Student: The target is a SufE family protein from Proteiniphilum sp.: MTLKDYQDLFVDEFALFDQWSDKYNLLIEYADSSPRRLTQDLLRHRISNCLSRTYFRAENIDGMISIEGWSNSSIMHGLIVYIKKMFHNIPVQDLREVPIDFHVRSGLVDHVTPFRKAAILEIIERINVLLENKT

The starting binder is a nanobody: EVQLQESGGGLVQAGGSLRLSCAASGSISSFFSMGWYRQAPGKQREVVAVIFGRGRIYYVDSVKGRFTISRDNAKNTVYLQMNSLKPEDTAVYYCNVRDFRGLLPSEWGKGTLVTVSS

The predicted pose of the binder on its target:
């Protein structure tokens, strides 16, 4: 599975559902698919542009993307869970060749409130900066 | 690997009923969703009904009140009860299962043809 394949899957799954309420329920199903666990380490990584309590961390661990996150909003948490699965076992270097665009292609960032849009864009930026040298 | 087998399609008069079954085999310990999709000739595949692992059910508007999705967890089987069938329901019906690793639809079935005559 490539990063392009994971992004295409998100876009295709959203497109199967006609109503935005059903697309949001898909995200809520992802949020409910595993226990929500908020760790002490995550508390340092709050998303600054989100009305909900949302924490997100992306790291480069041995050349691989590592993602953790939590939100008290089921929609935001479901998105974080999906993002965590999307980047599972993805090398940081893949970001050079495949831009992160699933949130635009799906229509998600154009449909959500301005605060949620800003939060989603901040999450994406934290992943994108992993390409920069962070020794 | 998951293998899917659809059954229960056939020819039926408008207003009639059919019950579709989809048995999933292979190594399934849990799943995110199981569902039914359909494709009429020359059309894109569309969602019909989905049951999520936590029990929430989705139906496309055109089948609400006529179709009922259910599952038997012990048999890894999902059912679609189709009542009050219309010629517009004529399609190949496919089942699909997705797991919690959730990265692609895990497997499409081969499909079962439903033909509704007026």
């Amino acid at each position: 599975m490539t990063l392009k394949d994971y992004q295409d899957l998100f876009v295709d799954e959203f497109a199967l559902f006609d109503q935005w309420s059903d697309k949001y329920n898909l995200l809520i199903e992802y949020a409910d698919s595993s226990p929500r666990r908020l760790t002490q380490d995550l508390l340092r990584h709050r998303i600054s542009n989100c009305l909900s309590r949302t924490y997100f961390r992306a790291e480069n661990i041995d050349g691989m993307i590592s993602i953790e996150g939590w939100s008290n909003s089921s929609i935001m948490h479901g998105l974080i869970v999906y993002i965590k699965k999307m980047f599972h076992n993805i090398p940081v270097q893949d970001l050079r060749e495949v831009p992160i665009d699933f949130h635009v292609r799906s229509g998600l960032v154009d449909h959500v409130t301005p605060f949620r849009k800003a939060a989603i864009l901040e999450i994406i930026e934290r992943i994108n900066v992993l390409l920069e040298n962070k020794t | 690997e998951v293998q899917l087998q659809e059954s229960g399609g056939g020819l039926v008069q408008a207003g009639g009923s059919l019950r579709l079954s989809c048995a999933a085999s292979g190594s399934i310990s849990s799943f995110f969703s199981m569902g039914w999709y359909r494709q009429a000739p020359g059309k894109q595949r569309e969602v019909v009904a989905v049951i999520f692992g936590r029990g929430r059910i989705y139906y496309v508007d055109s089948v609400k009140g006529r179709f009922t999705i259910s599952r038997d967890n012990a048999k890894n089987t999902v059912y679609l009860q189709m009542n009050s069938l219309k010629p517009e329901d004529t399609a190949v019906y496919y089942c699909n299962v997705r797991d919690f690793r959730g990265l692609l639809p895990s497997e499409w079935g081969k499909g079962t043809l439903v033909t509704v005559s007026s």

How does it sit?

Tutor: Every verdict on binding comes from a predicted interface, so structures and outcomes alike are computed, not measured. Numbering is sequential along each chain, not by an antibody scheme.

The nanobody lies against a mostly helical surface. Its CDR1 residue F32 rests on target L26, E29 and Y30. In CDR2, F52 touches target E29, R56 forms a salt bridge with that glutamate, R54 hydrogen-bonds to the backbone of target D32, and Y58 covers target F17 and D22. In CDR3, R98 pairs with target E13, F100 makes a backbone hydrogen bond to target K85, and L104 meets target L9. Framework Y37 leans on target L16.

Student: What happens in the first round, with F52L+R56L+Y58W+R101N?

Tutor: It ranks worse, so the start remains the working design. The substitutions remove a ring and a positive charge beside target E29, enlarge the ring over target F17, and replace an arginine that grazes target K85. The variant has no reliable pose, so the cause is unclear.

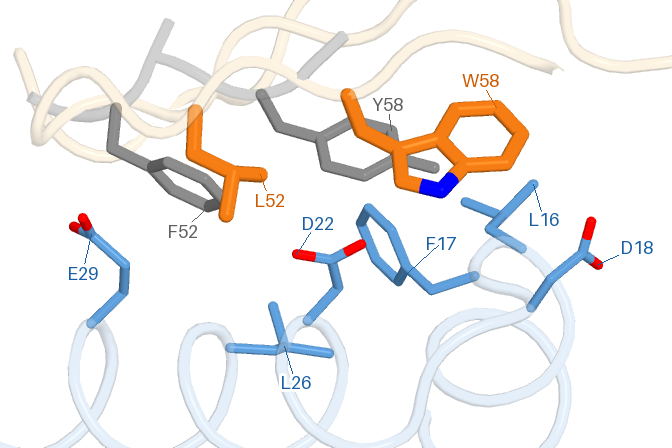
Y58W and F52L near target F17, D22, L26 and E29, with old side chains gray, new ones orange and target residues blue. In every panel, a dashed line is a polar contact in that particular model; the text goes by what most predictions agree on, which may be fewer bonds.

Student: What about R101L+L104N?

Tutor: Predicted affinity is higher, and this becomes the working design. Binder L101 makes a backbone hydrogen bond to target K85, which the arginine only brushed, while N104 gives up the leucine's contact with target L9. The new bond may outweigh that loss, but neither substitution is tested alone here.

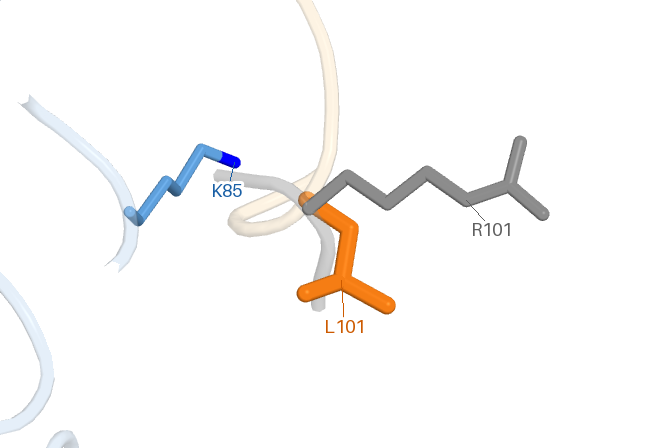
R101L beside target K85.

Student: And Y58F+R98N+L101I+G102L?

Tutor: That ranks far worse and is dropped. Binder position 58 loses the hydroxyl that bonds to target D22, position 98 loses the charge that pairs with target E13, and the loop near target K85 gains bulk. Losing the salt bridge is a plausible cause, though no dependable pose emerges to confirm it.

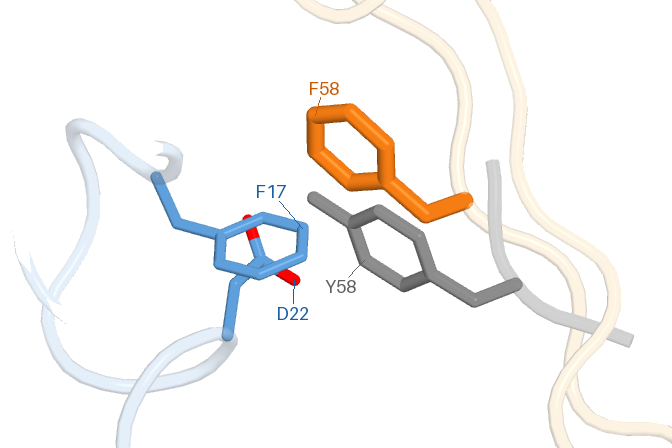
Y58F beside target F17 and D22.

Student: How does F52I+R98L fare?

Tutor: The calculation strongly disfavors it and cannot place the binder with confidence. Isoleucine replaces the flat ring against target E29, and leucine cannot form a salt bridge with target E13. This round and the previous one both remove binder R98, which suggests its charge matters without isolating it.

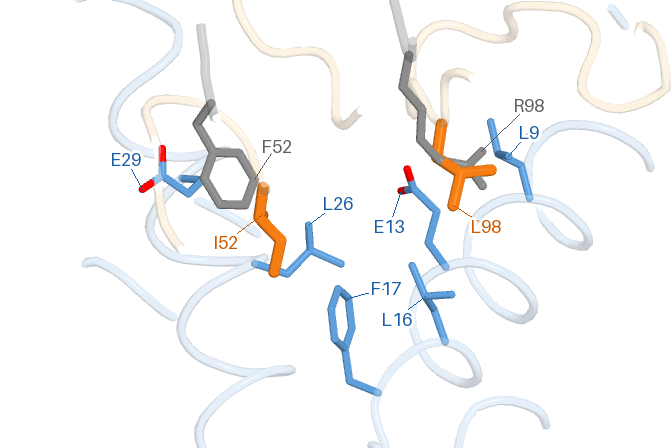
R98L and F52I near target E13, F17, L26 and E29.

Student: What does R56L+P105E do?

Tutor: It ranks better, and both substitutions are carried forward. Binder R56 touched target N25 and paired with E29. In a shifted pose, L56 lies against target F17, D22, N25, L26 and E29, with a backbone hydrogen bond to E29. Leucine probably suits the nonpolar patch around F17 and L26, although E105, which has no lasting target contact, may also contribute.

Elsewhere, binder F52 reaches target L26, R54 reaches target I28, and G53 gains a backbone bond to target E29. Binder F32 leaves target L26, and the framework's Y37 and R45 leave target L16.

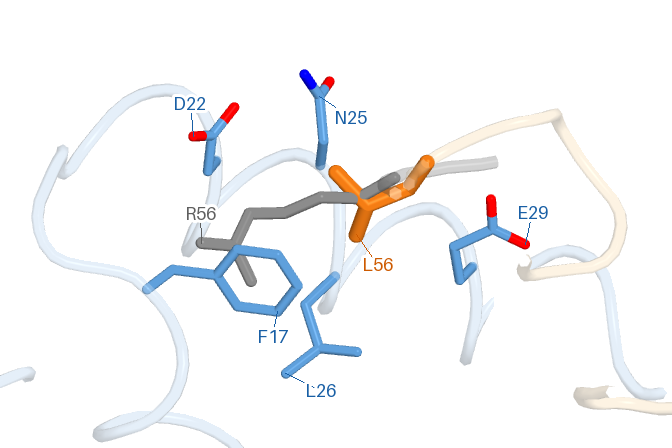
R56L among target F17, D22, N25, L26 and E29, with the old binder laid onto the new pose.

Student: And F52Y by itself?

Tutor: Predicted affinity is far higher, and Y52 joins the working design. The phenylalanine rested on target L26 and E29. Tyrosine keeps both, adds packing against target E13 and F17, and hydrogen-bonds to E13. The only chemical difference is a hydroxyl, which seems to give the carboxylate a partner while the ring covers the nonpolar surface nearby.

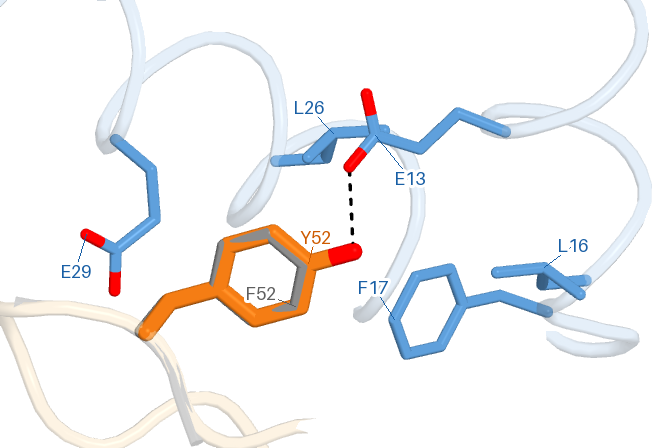
F52Y among target E13, L16, F17, L26 and E29.

Student: What comes of F32M+L56M?

Tutor: It ranks far worse, so neither stays. Binder M32 keeps target E29 and Y30 but loses S33. Binder M56 covers most of the leucine's patch but loses both packing and backbone bond at target E29, and binder Y52 and G55 lose their hold on E29 too. Flexible methionines may brace these loops less well.

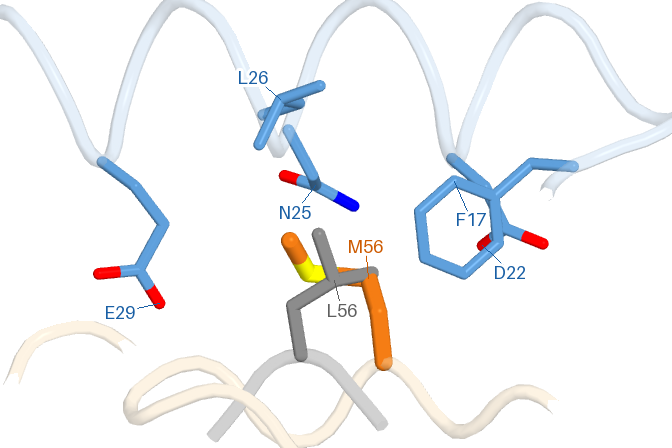
L56M among target F17, D22, N25, L26 and E29.

Student: How about G55W+L101Y?

Tutor: Predicted affinity is far lower. Binder G55 had a backbone bond to target E29, which tryptophan only skims, while position 101 stays marginal at target K85. The hydrogen bonds from binder Y52 to target E13 and from binder G53 to target E29 also disappear. Bulk at 55 may displace CDR2, though the tyrosine could share the blame.

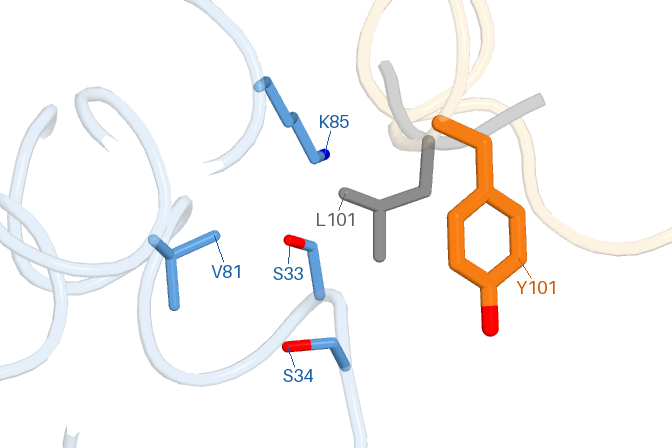
L101Y near target S33, S34, V81 and K85.

Student: What is the result of L56D+D99Y+F100L+L103I?

Tutor: It is heavily disfavored, with no trustworthy pose. Aspartate at 56 would bring negative charge near target D22 and E29. Leucine at 100 removes a ring that spans target Y30, S33, V81, Y82 and K85. Either could be costly, whereas binder D99 and L103 had little or no contact to lose.

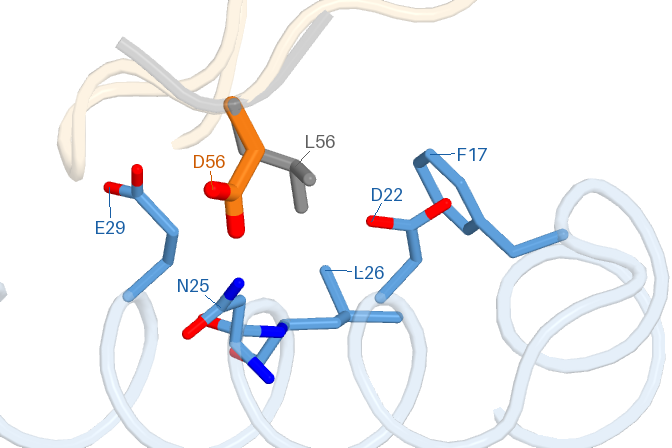
L56D near target F17, D22, L26 and E29, with the variant laid onto the earlier design's pose.

Student: And Y52S+L56R+R98I+F100K?

Tutor: This ranks far worse, and its placement is uncertain. The binder gives up both Y52 and R98 as partners for target E13, and puts charges where L56 and F100 packed broadly. The damage cannot be divided among them.

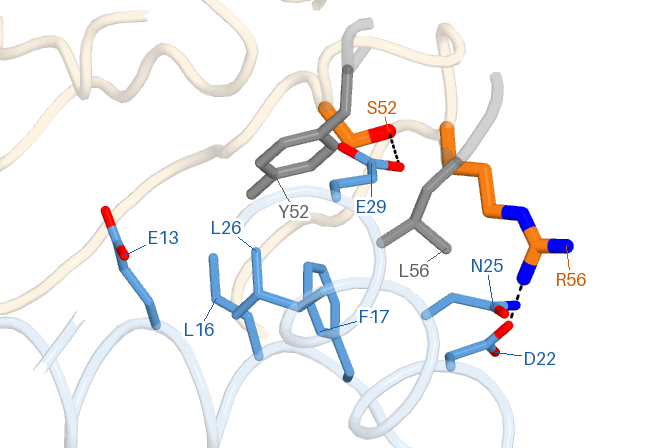
L56R and Y52S near target E13, F17, D22, L26 and E29.

Student: Where does F32N+Y52T+D99T+G102S land?

Tutor: Far lower in predicted affinity. Binder N32 lets go of target E29, Y30 and S33. Binder T52 hydrogen-bonds to target E29 but loses the tyrosine's packing and its bond to target E13. Positions 99 and 102 remain peripheral. Binder F31 picks up target D32 and S33, apparently too little to replace the missing rings.

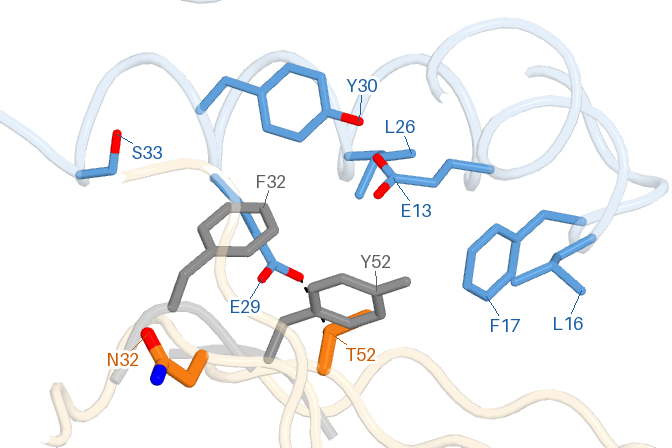
Y52T and F32N near target E13, F17, E29, Y30 and S33.

Student: What if L101R restores the original arginine?

Tutor: It ranks about the same, and the working design keeps leucine. By now L101 only brushes target K85, and arginine makes no steady contact. Binder F100 loses target V81 at no evident cost. In this setting, the choice between these side chains seems to matter little.

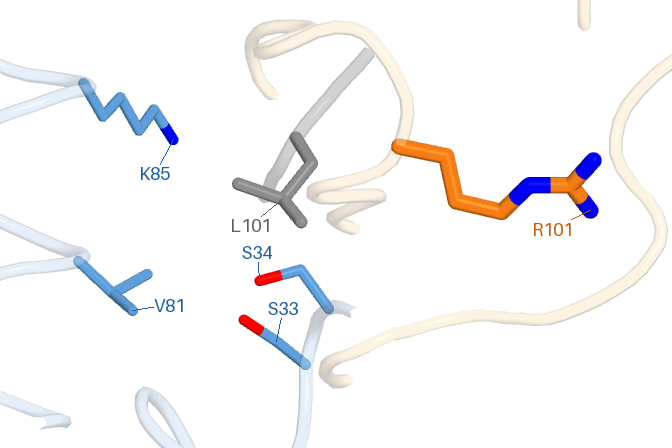
L101R near target S33, S34, V81 and K85.

Student: How does Y58F+G102N+N104L+S106G compare?

Tutor: The calculation favors it, making it the working design. Binder L104 lies against target D5, Y6 and L9, where asparagine had no stable contact. Binder F58 keeps target L16 and F17, N102 still just grazes target K85, and position 106 stays out of contact. Binder F32 loses target S33, and G55 and L56 lose their backbone bonds to target E29.

Leucine covering that helix is a tempting explanation, but it isn't isolated, and the second round improved while removing it.

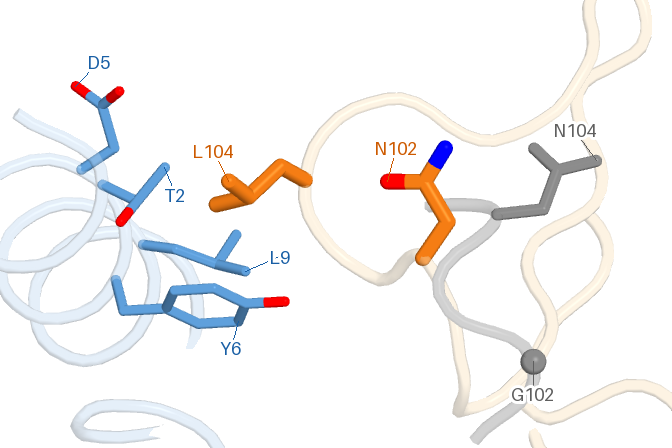
N104L and G102N with target T2, D5, Y6 and L9, the old binder laid onto the new pose.

Student: What about Y52F+G55L?

Tutor: It ranks worse and is set aside. Binder F52 still packs around target E13, F17 and L26, and adds L16, but loses E29 and the hydrogen bond to E13. Binder L55 gains a backbone bond to target E29 as G53 loses its own. The missing hydroxyl fits the earlier F52Y result, although G55L may contribute.

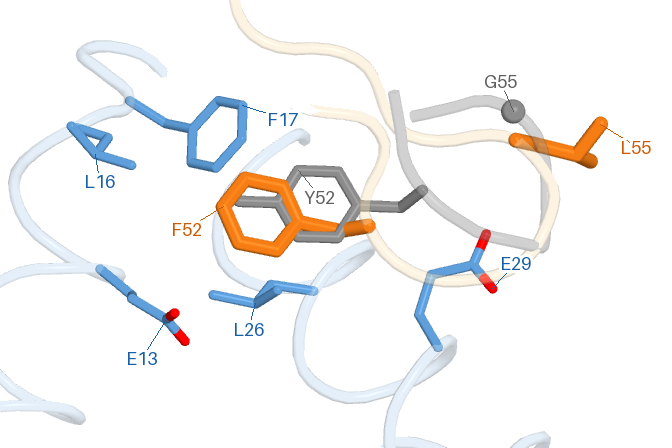
Y52F and G55L near target E13, L16, F17, L26 and E29.

Student: And Y52I alone?

Tutor: Predicted affinity is much lower, so tyrosine stays. Isoleucine retains target F17 and L26 but reaches neither E13 nor E29. Binder R54 gains a salt bridge with target E29, while G53 loses its backbone bond there. Hydrophobicity alone appears insufficient at 52.

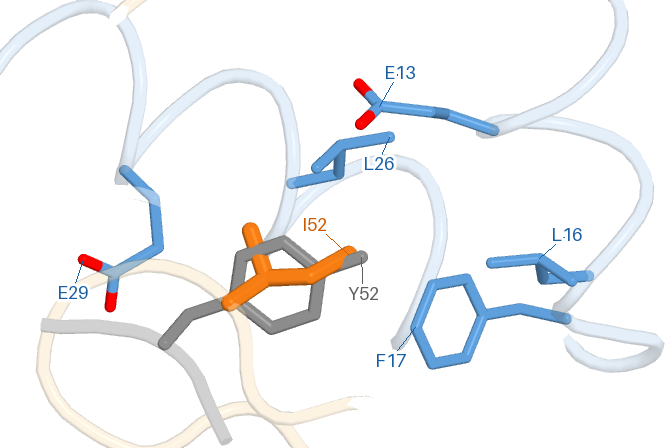
Y52I among target E13, L16, F17, L26 and E29.

Student: Which design is best overall?

Tutor: The one from round thirteen, which ranks far better than the start and has a confidently predicted interface. It carries F52Y+R56L+Y58F+R101L+G102N+P105E+S106G: EVQLQESGGGLVQAGGSLRLSCAASGSISSFFSMGWYRQAPGKQREVVAVIYGRGLIFYVDSVKGRFTISRDNAKNTVYLQMNSLKPEDTAVYYCNVRDFLNLLEGEWGKGTLVTVSS

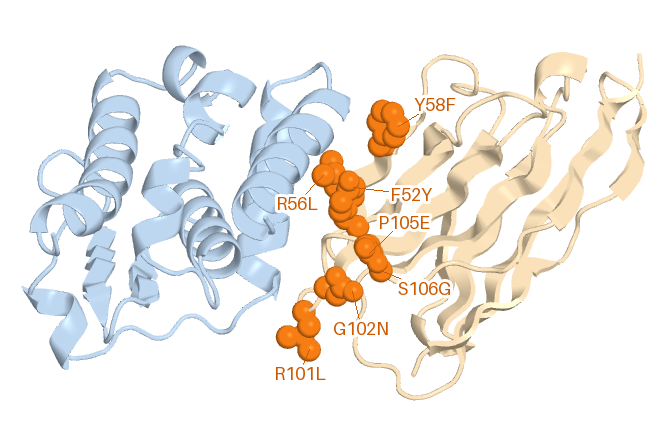
The final complex, with the target pale blue, the binder pale orange and side chains that differ from the start as orange spheres.

Student: So what does this target want from a binder?

Tutor: Most clearly, the predictions favor tyrosine at binder position 52, with its ring on target F17 and L26 and a hydrogen bond to target E13.

The other preferences rest on combined substitutions. They point to leucine at 56 on the same patch, phenylalanine or tyrosine at 58 over target L16 and F17, and arginine at 98 opposite target E13. They also support phenylalanine at 32 against target E29 and Y30, phenylalanine at 100 against target S33, V81 and K85, and possibly leucine at 104 on target Y6 and L9. Binder G53 and R54, never varied, hold target E29 and D32, while position 101 accepts leucine or arginine.

The predictions disfavor designs that remove the rings at 32, 52 or 100, neutralize 98, put aspartate or methionine at 56, or replace glycine 55 with something bulky.